Mutations in an antibody Fv against ribosomal protein eL31

The target was large ribosomal subunit protein eL31 (rpl31e) from Aeropyrum pernix.

Target sequence: MPSEGTWVYVVNLRRVYWGRRTRRAIRAVRMVREFVRRHTKADEVVIDNELNNYIWSRSREKPPARVKIIVSIREEEPEEGGERIRKAVVRLAGRKLRPGRYKG

Starting Fv, numbered sequentially along each chain: VH: QVQLQQSGPRLVRPSQTLSLTCAISGDSVSSDSAAWSWIRQSPSRGLEWLGRTYYRSDWYNDYAVSVKSRITVNPDTSRNQFTLQLNSVTPEDTALYYCARHDYDSFGYYFDYWGQGTLVTVSS VL: QSALTQPASVSGSPGQSITISCTGTSSDVGGWNYVSWYQQHPDKAPKVLLYEVSNRPSGVSSRFSGSKSGNTASLTISGLQAEDQADYHCSSYTYDSTYVFGGGTKLTVL

The predicted pose of the binder on its target:
Amino acid sequence: MPSEGTWVYVVNLRRVYWGRRTRRAIRAVRMVREFVRRHTKADEVVIDNELNNYIWSRSREKPPARVKIIVSIREEEPEEGGERIRKAVVRLAGRKLRPGRYKG
Amino acid sequence: QVQLQQSGPRLVRPSQTLSLTCAISGDSVSSDSAAWSWIRQSPSRGLEWLGRTYYRSDWYNDYAVSVKSRITVNPDTSRNQFTLQLNSVTPEDTALYYCARHDYDSFGYYFDYWGQGTLVTVSS
Amino acid sequence: QSALTQPASVSGSPGQSITISCTGTSSDVGGWNYVSWYQQHPDKAPKVLLYEVSNRPSGVSSRFSGSKSGNTASLTISGLQAEDQADYHCSSYTYDSTYVFGGGTKLTVL
């Protein structure tokens, strides 16, 4: 069970090139979201604008084959006593960061 | 080490366009490990982030909702600087304007270098 | 809606500890771990004291510490000194990929 914290991952997006060209960037963002859900058990995944812009940067048909991301996991208390949710916030990682777990 | 250099005070009339320039040394405006922001400060509103420009395989911007309809932030790679353009100014745009860098390679996504500030007065 | 709420002023005597609060929402202070604190002396640009809630950049005294609980972040200054007299601002990244600041807190050293 993953705790709260921050992780750096590299996500392989190469499989989006196996499908239709016009949907590659859309599928790449979906792959990132699904990767994060699988690895963190997050209920919600928020993608930062910088990461989204990077994936779309050349065109919807030419997303990057790999993307390095920073994932921050927090459990939020609901406003009025609903269930606690696990929220993942995902940013584009700078090129100097190494994959792995970082403190939160 | 990074330094951000701003020009001196501006006096602008209402409805005109404010233009400011921030020159960068010790880093590149096109660095993919940084982003370049404009922040203003007034007694009534304190510090207020206005927007940024950054390069991630292409150029992008994010703008504060309050000024999104009037603001443009542009890089100038040949002079290693970035600019603020704020259209249709009113006296409420009177403030001390800062440019600032935020370091993208650390987790501490914060403003690590600031310019000296440019006082802008919008006088009716 | 000022984005983040700080007390307008705080004061303390040399040697004491003081704490400045910064309250936001679940989509900024509570949602991200990207809360920063800035010190600003008169006629000077702000200077970063803390980032990511509690981390100090190189050169910042260990007298400055930070924490967060829920939607409220706190800056604590221990061993208060005269040069600590300044304005203090908190900031947070938001889910909209923007930044918000608190209204600022004027610290007076008595």

All structures and binding outcomes described here came from a prediction model, and none was measured in the lab.

1. VL G31S and VL Y99W left predicted affinity about the same. VL Gly31 had only grazed target Arg74 and Val89, whereas the serine hydroxyl formed a hydrogen bond to target Lys87. VL residue 99 made no lasting contact as either tyrosine or tryptophan. The added bond brought no evident benefit, and the starting design remained the running best.

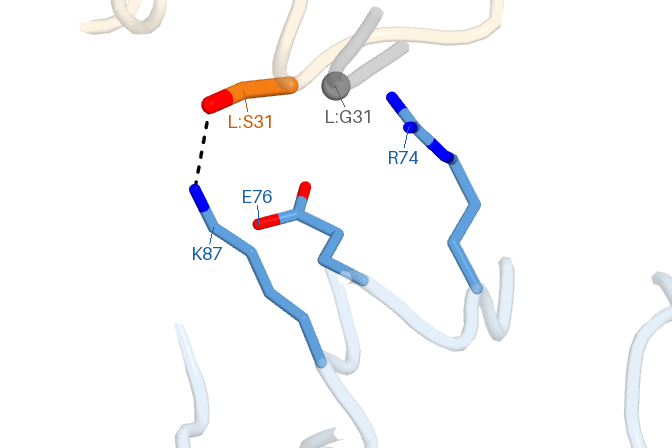
VL G31S near target Arg74, Glu76 and Lys87, with the old side chain in gray, the new one in orange and target residues in blue. These views use one predicted model apiece and draw its polar contacts as dashes; the text follows the consensus of the predictions, so the two can differ.

2. VL S36H was predicted to weaken binding. VL Ser36 had no stable contact with the target, and the mutant complex could not be modelled reliably, so contacts did not explain the loss. A bulky ring may have fitted poorly within the binder here. The mutation was dropped.

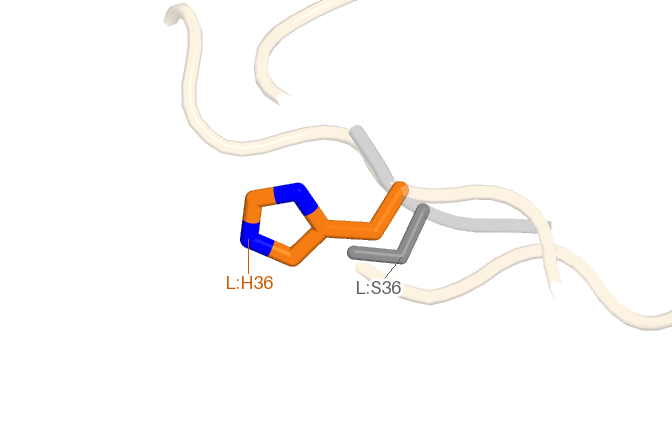
VL S36H, with no target residue close enough to be drawn.

3. With VL W32Y, N33D, S36T, E52Y and Y99W together, predicted affinity increased. VL Asn33 had hydrogen-bonded to the backbone of target Gly104, while the aspartate formed a salt bridge with target Arg74. VL Glu52 had scarcely reached target Thr6 and Lys103, but the tyrosine hydrogen-bonded to the first and lay against the second. VL Tyr32 kept the tryptophan's contact with target Val89 but lost Arg91, and VL residues 36 and 99 still had no steady partner. The charge pair and the better-engaged ring at VL 52 were plausible contributors, though neither was isolated. This design became the running best.

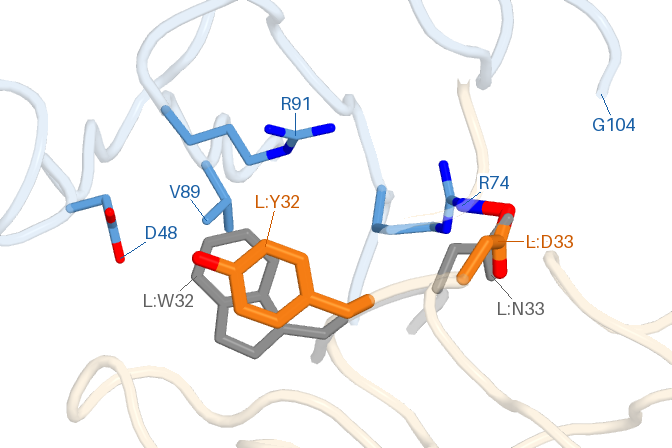
VL W32Y and VL N33D with target Asp48, Arg74, Val89, Arg91 and Gly104.

4. VH Y54H, D105F and Y109D, combined with VL S97Y, sharply decreased predicted affinity. All four original residues had engaged the target: VH Tyr54 at Glu50 and Asn53, VH Asp105 at Lys96, VH Tyr109 at Glu50 and Arg91, and VL Ser97 at Asp48 and Asn49. No trustworthy pose emerged for the mutant. An aspartate near target Glu50 might have been repelled, and tyrosine might have crowded the serine's site, but no single cause could be assigned. None of the four was kept.

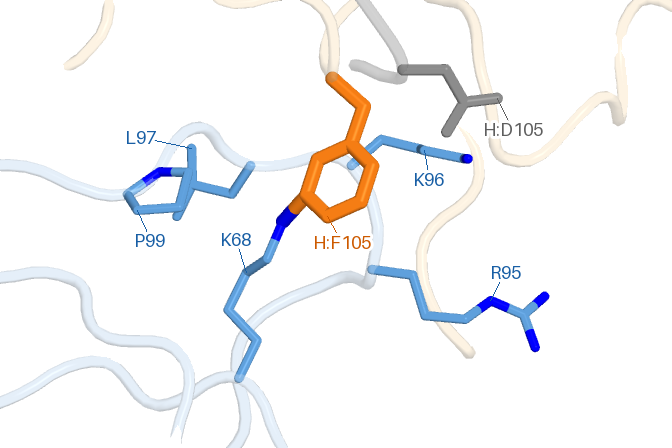
VH D105F, with the old binder laid onto the new pose, near target Arg95, Lys96 and Leu97.

5. VL Y34W and VL D96S made little difference to predicted binding. VL Tyr34 had both rested against target Arg91 and hydrogen-bonded to it, and tryptophan retained only the packing. This suggested that the ring mattered more than its hydroxyl. VL residue 96 merely brushed target Asn49 in either form. Design 3 stayed the running best.

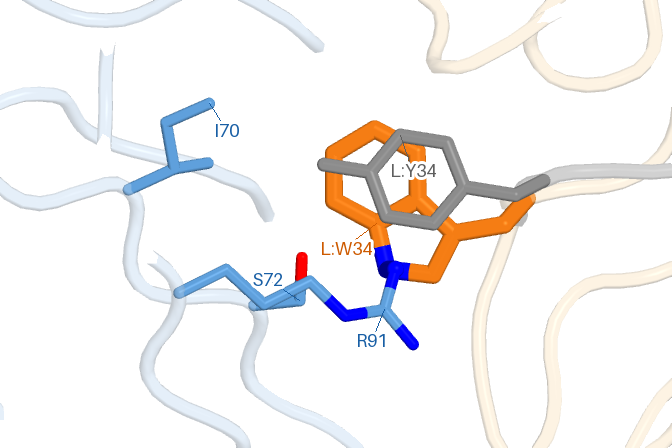
VL Y34W beside target Ile70, Ser72 and Arg91.

6. VH D58K and F107Y, with VL Y32W and D96S, were predicted to strengthen binding. VH Lys58 reached target Ser57, where the shorter aspartate had made no steady contact. The restored VL Trp32 covered target Asp48 and Arg91 as well as Val89. VH Tyr107 kept the phenylalanine's contacts with target Ile70 and Tyr102 but lost Thr6 and Leu97, while VL Ser96 stayed peripheral. Elsewhere, VH Arg56 settled against target Tyr54 and VL Tyr52 gained a hydrogen bond to target Ser72. The longer lysine and broader tryptophan may have helped, but their effects were not separated. All four mutations entered the running best.

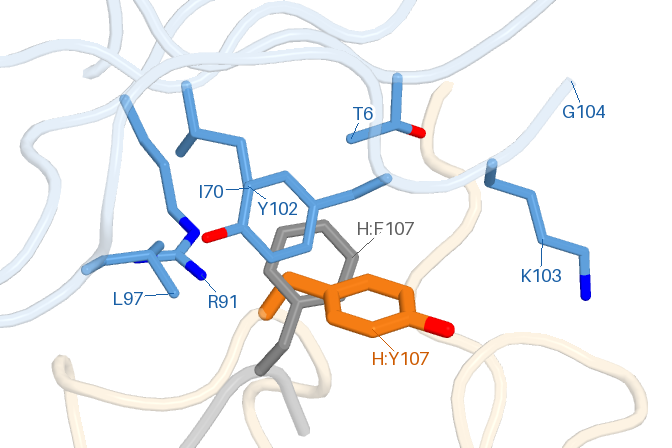
VH F107Y among target Thr6, Ile70, Leu97 and Tyr102.

7. VH Y107F paired with VL S26K decreased predicted affinity. VL Lys26 formed a salt bridge with target Glu79, which serine had hardly touched. VH Phe107 kept target Tyr102, lost Ile70 and bonded to Arg91 through its own backbone. Meanwhile, VL Trp32 came away from target Arg91, and VL Tyr52 and VL Ser54 lost hydrogen bonds to target Ser72 and Lys103, respectively. These losses may have outweighed a salt bridge at the rim. The pair was discarded.

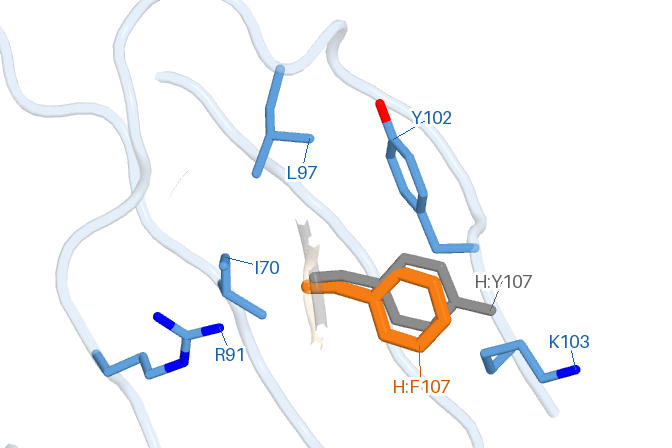
VH Y107F with target Ile70, Arg91 and Tyr102.

8. After VH D62N and VH Y107F, predicted affinity was essentially unchanged. VH framework residue 62 held no steady contact in either design. VH Phe107 lay against target Ile70 and Tyr102, as the tyrosine had, and also reached Thr6. The hydroxyl therefore seemed dispensable, which pointed toward VL S26K as the likelier cause of the previous loss. Design 6 remained the running best.

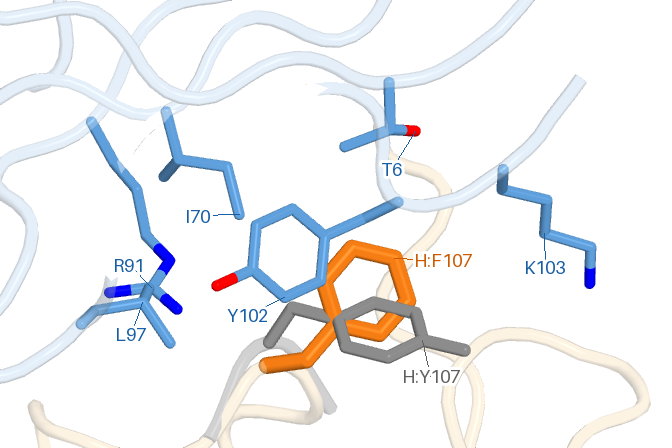
VH Y107F beside target Thr6, Ile70 and Tyr102.

9. VH H102Q with VH Y107F was predicted to bind about as well as the running best. Neither histidine nor glutamine at VH 102 engaged the target. VH Phe107 lost target Ile70 but stayed against Tyr102, suggesting that the contact between aromatic rings was the more persistent one. Neither mutation was carried forward.

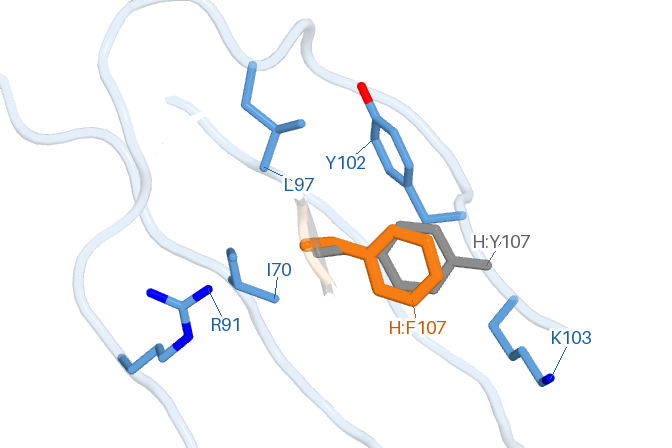
VH Y107F near target Ile70, Leu97 and Tyr102.

10. VH Y107F and VL S96Y slightly weakened predicted binding. VH Phe107 added target Thr6 and Lys103 to the existing contacts with Ile70 and Tyr102. VL Tyr96 lost the serine's faint touch on target Asn49 and found no other partner. Since phenylalanine had been tolerated in designs 8 and 9, the extra bulk at VL 96 was the more probable cost. The running best did not change.

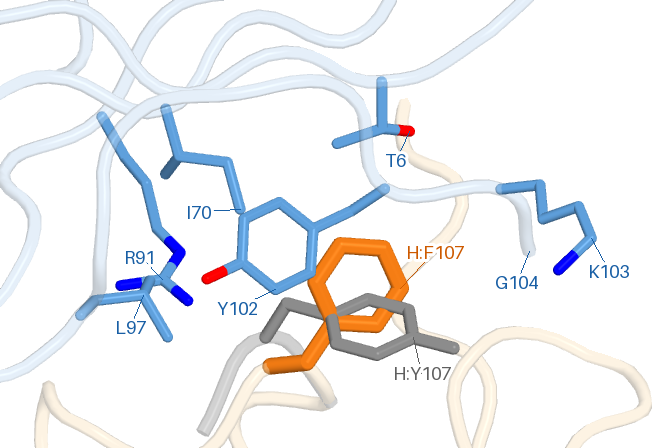
VH Y107F among target Thr6, Ile70, Tyr102 and Lys103.

11. With VH H102Y and VH Y107F, predicted affinity held roughly level. Unlike histidine, VH Tyr102 reached target Glu50 and hydrogen-bonded to it. VH Phe107 exchanged target Ile70 for Thr6 while remaining against target Tyr102. As in design 1, an added hydrogen bond gave no clear return, perhaps because it only replaced bonds to water. Design 6 was retained.

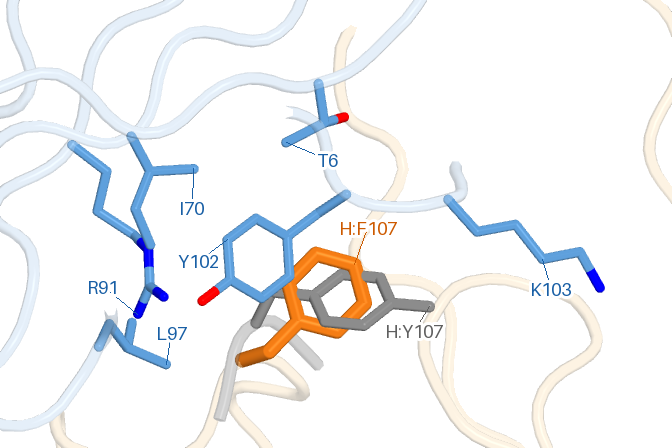
VH Y107F with target Thr6, Ile70 and Tyr102.

12. VH S57E and VH Y109W increased predicted affinity. VH Ser57 had only skimmed the target's own Ser57, whereas the longer, negatively charged glutamate formed a salt bridge with target Arg58. VH Trp109 gave up the tyrosine's hydrogen bond to target Glu50 but continued to lie against Arg91. A broad indole ring generally suits arginine's flat, charged group, so either mutation could have contributed. Both passed into the new running best.

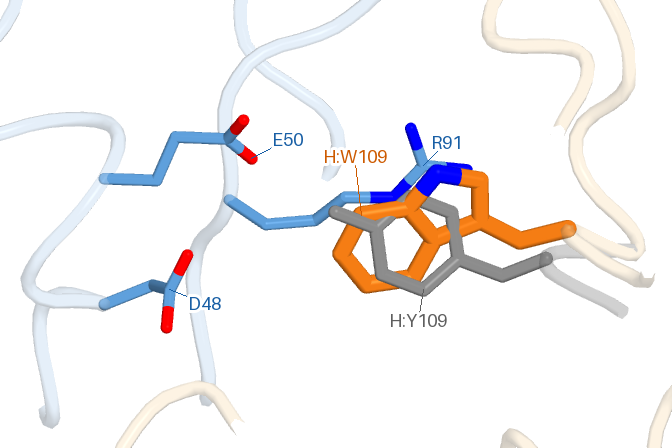
VH Y109W beside target Asp48, Glu50 and Arg91.

13. VH S31E alone had no appreciable effect on predicted affinity. The serine had lacked a stable contact, while the glutamate formed a salt bridge with target Arg95, to which VH Ser33 also gained hydrogen bonds. That arginine was already paired with VH Asp32, so another acid may have been redundant. The mutation was not kept.

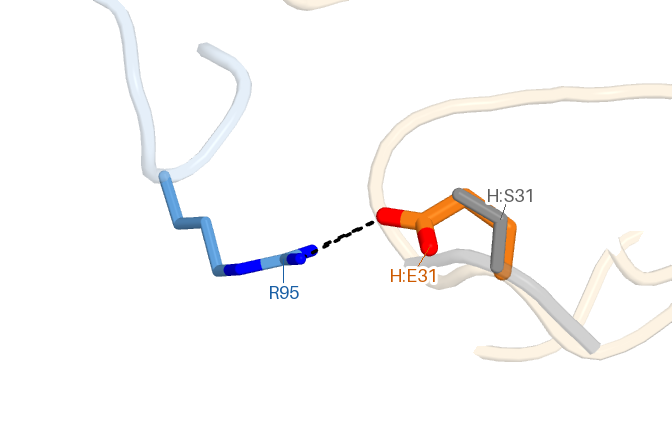
VH S31E next to target Arg95.

14. VL D33Y left predicted binding much as it was. The aspartate's salt bridge with target Arg74 gave way to a ring lying along target Ser72, Ile73 and Arg74, with a hydrogen bond to the Ile73 backbone. The bridge from VH Glu57 to target Arg58 also disappeared. The new packing apparently made up for the lost charge pairing, and design 12 stayed the running best.

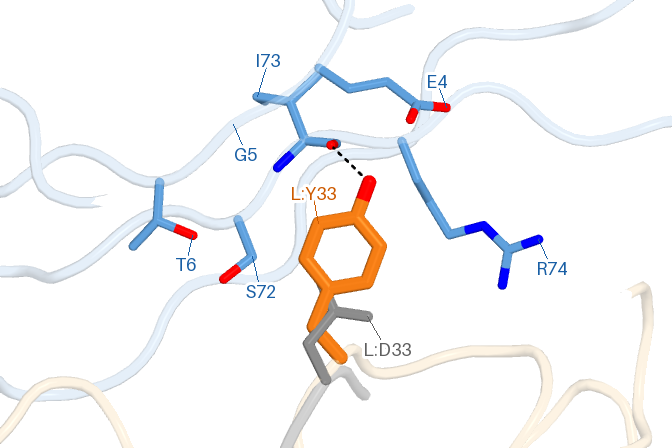
VL D33Y with target Ser72, Ile73 and Arg74.

15. VH H102E, VH Y107F and VL R56K produced a slight decrease in predicted affinity. VH 102 and VL 56 had no lasting target contact before or after. VH Phe107 kept the tyrosine's contacts with target Tyr102 and Lys103 and added Thr6 and Gly104. However, VH Glu57 lost its salt bridge with target Arg58, and the VH Ser106 backbone lost its bond to target Arg91. The cost may have been indirect, and none of these mutations was adopted.

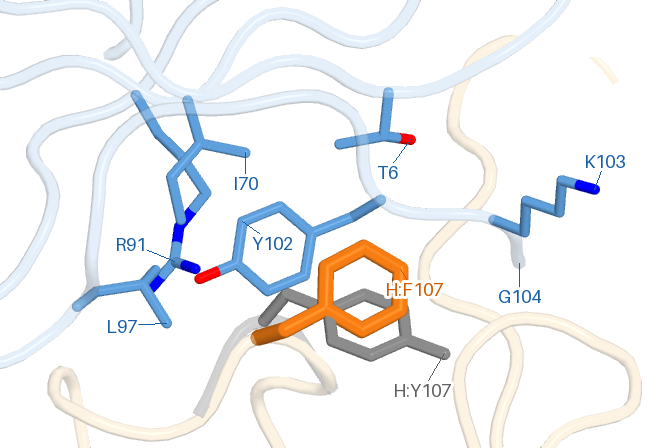
VH Y107F near target Thr6, Tyr102, Lys103 and Gly104.

Design 12 was the best overall, with far higher predicted affinity than the start and a moderately confident modelled interface. It carried VH S57E, D58K, F107Y and Y109W, and VL N33D, S36T, E52Y, D96S and Y99W.

Final sequence: VH: QVQLQQSGPRLVRPSQTLSLTCAISGDSVSSDSAAWSWIRQSPSRGLEWLGRTYYREKWYNDYAVSVKSRITVNPDTSRNQFTLQLNSVTPEDTALYYCARHDYDSYGWYFDYWGQGTLVTVSS VL: QSALTQPASVSGSPGQSITISCTGTSSDVGGWDYVTWYQQHPDKAPKVLLYYVSNRPSGVSSRFSGSKSGNTASLTISGLQAEDQADYHCSSYTYSSTWVFGGGTKLTVL

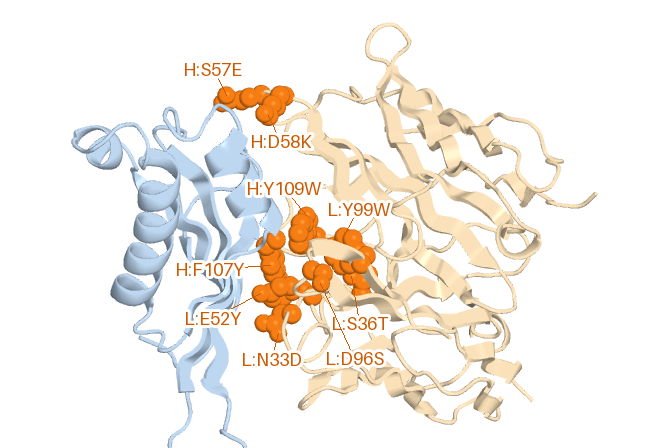
The whole final complex, with the target in pale blue, the binder in pale orange and side chains that differ from the start as orange spheres.

The predictions favored aromatic side chains over the target's strands. VL Trp32, VL Tyr34 and VH Trp109 gathered around target Arg91, VL Tyr52 spanned target Thr6 and Lys103, and either tyrosine or phenylalanine at VH 107 met target Tyr102. VH Tyr54, Tyr60 and Tyr104 covered the target helix from Glu50 to Ser57, while the hydroxyl-bearing VL Tyr93 and Ser97 bonded to target Asp48.

Around these contacts, the favored designs placed acids opposite arginines: VH Asp32 at target Arg95, VH Glu57 at target Arg58 and VL Asp33 at target Arg74, where tyrosine served about equally well. Every gain came from combined mutations, so individual contributions remained inferences.

The predictions argued against histidine at VL 36, where serine and threonine were tolerated, and against the joint change of VH Y54H, D105F and Y109D with VL S97Y. Less certainly, they disfavored lysine at VL 26, tyrosine at VL 96 and the pairing of VH Glu102 with VL Lys56. An extra hydrogen bond or salt bridge did not reliably increase predicted affinity, as seen where the target residue already had a partner.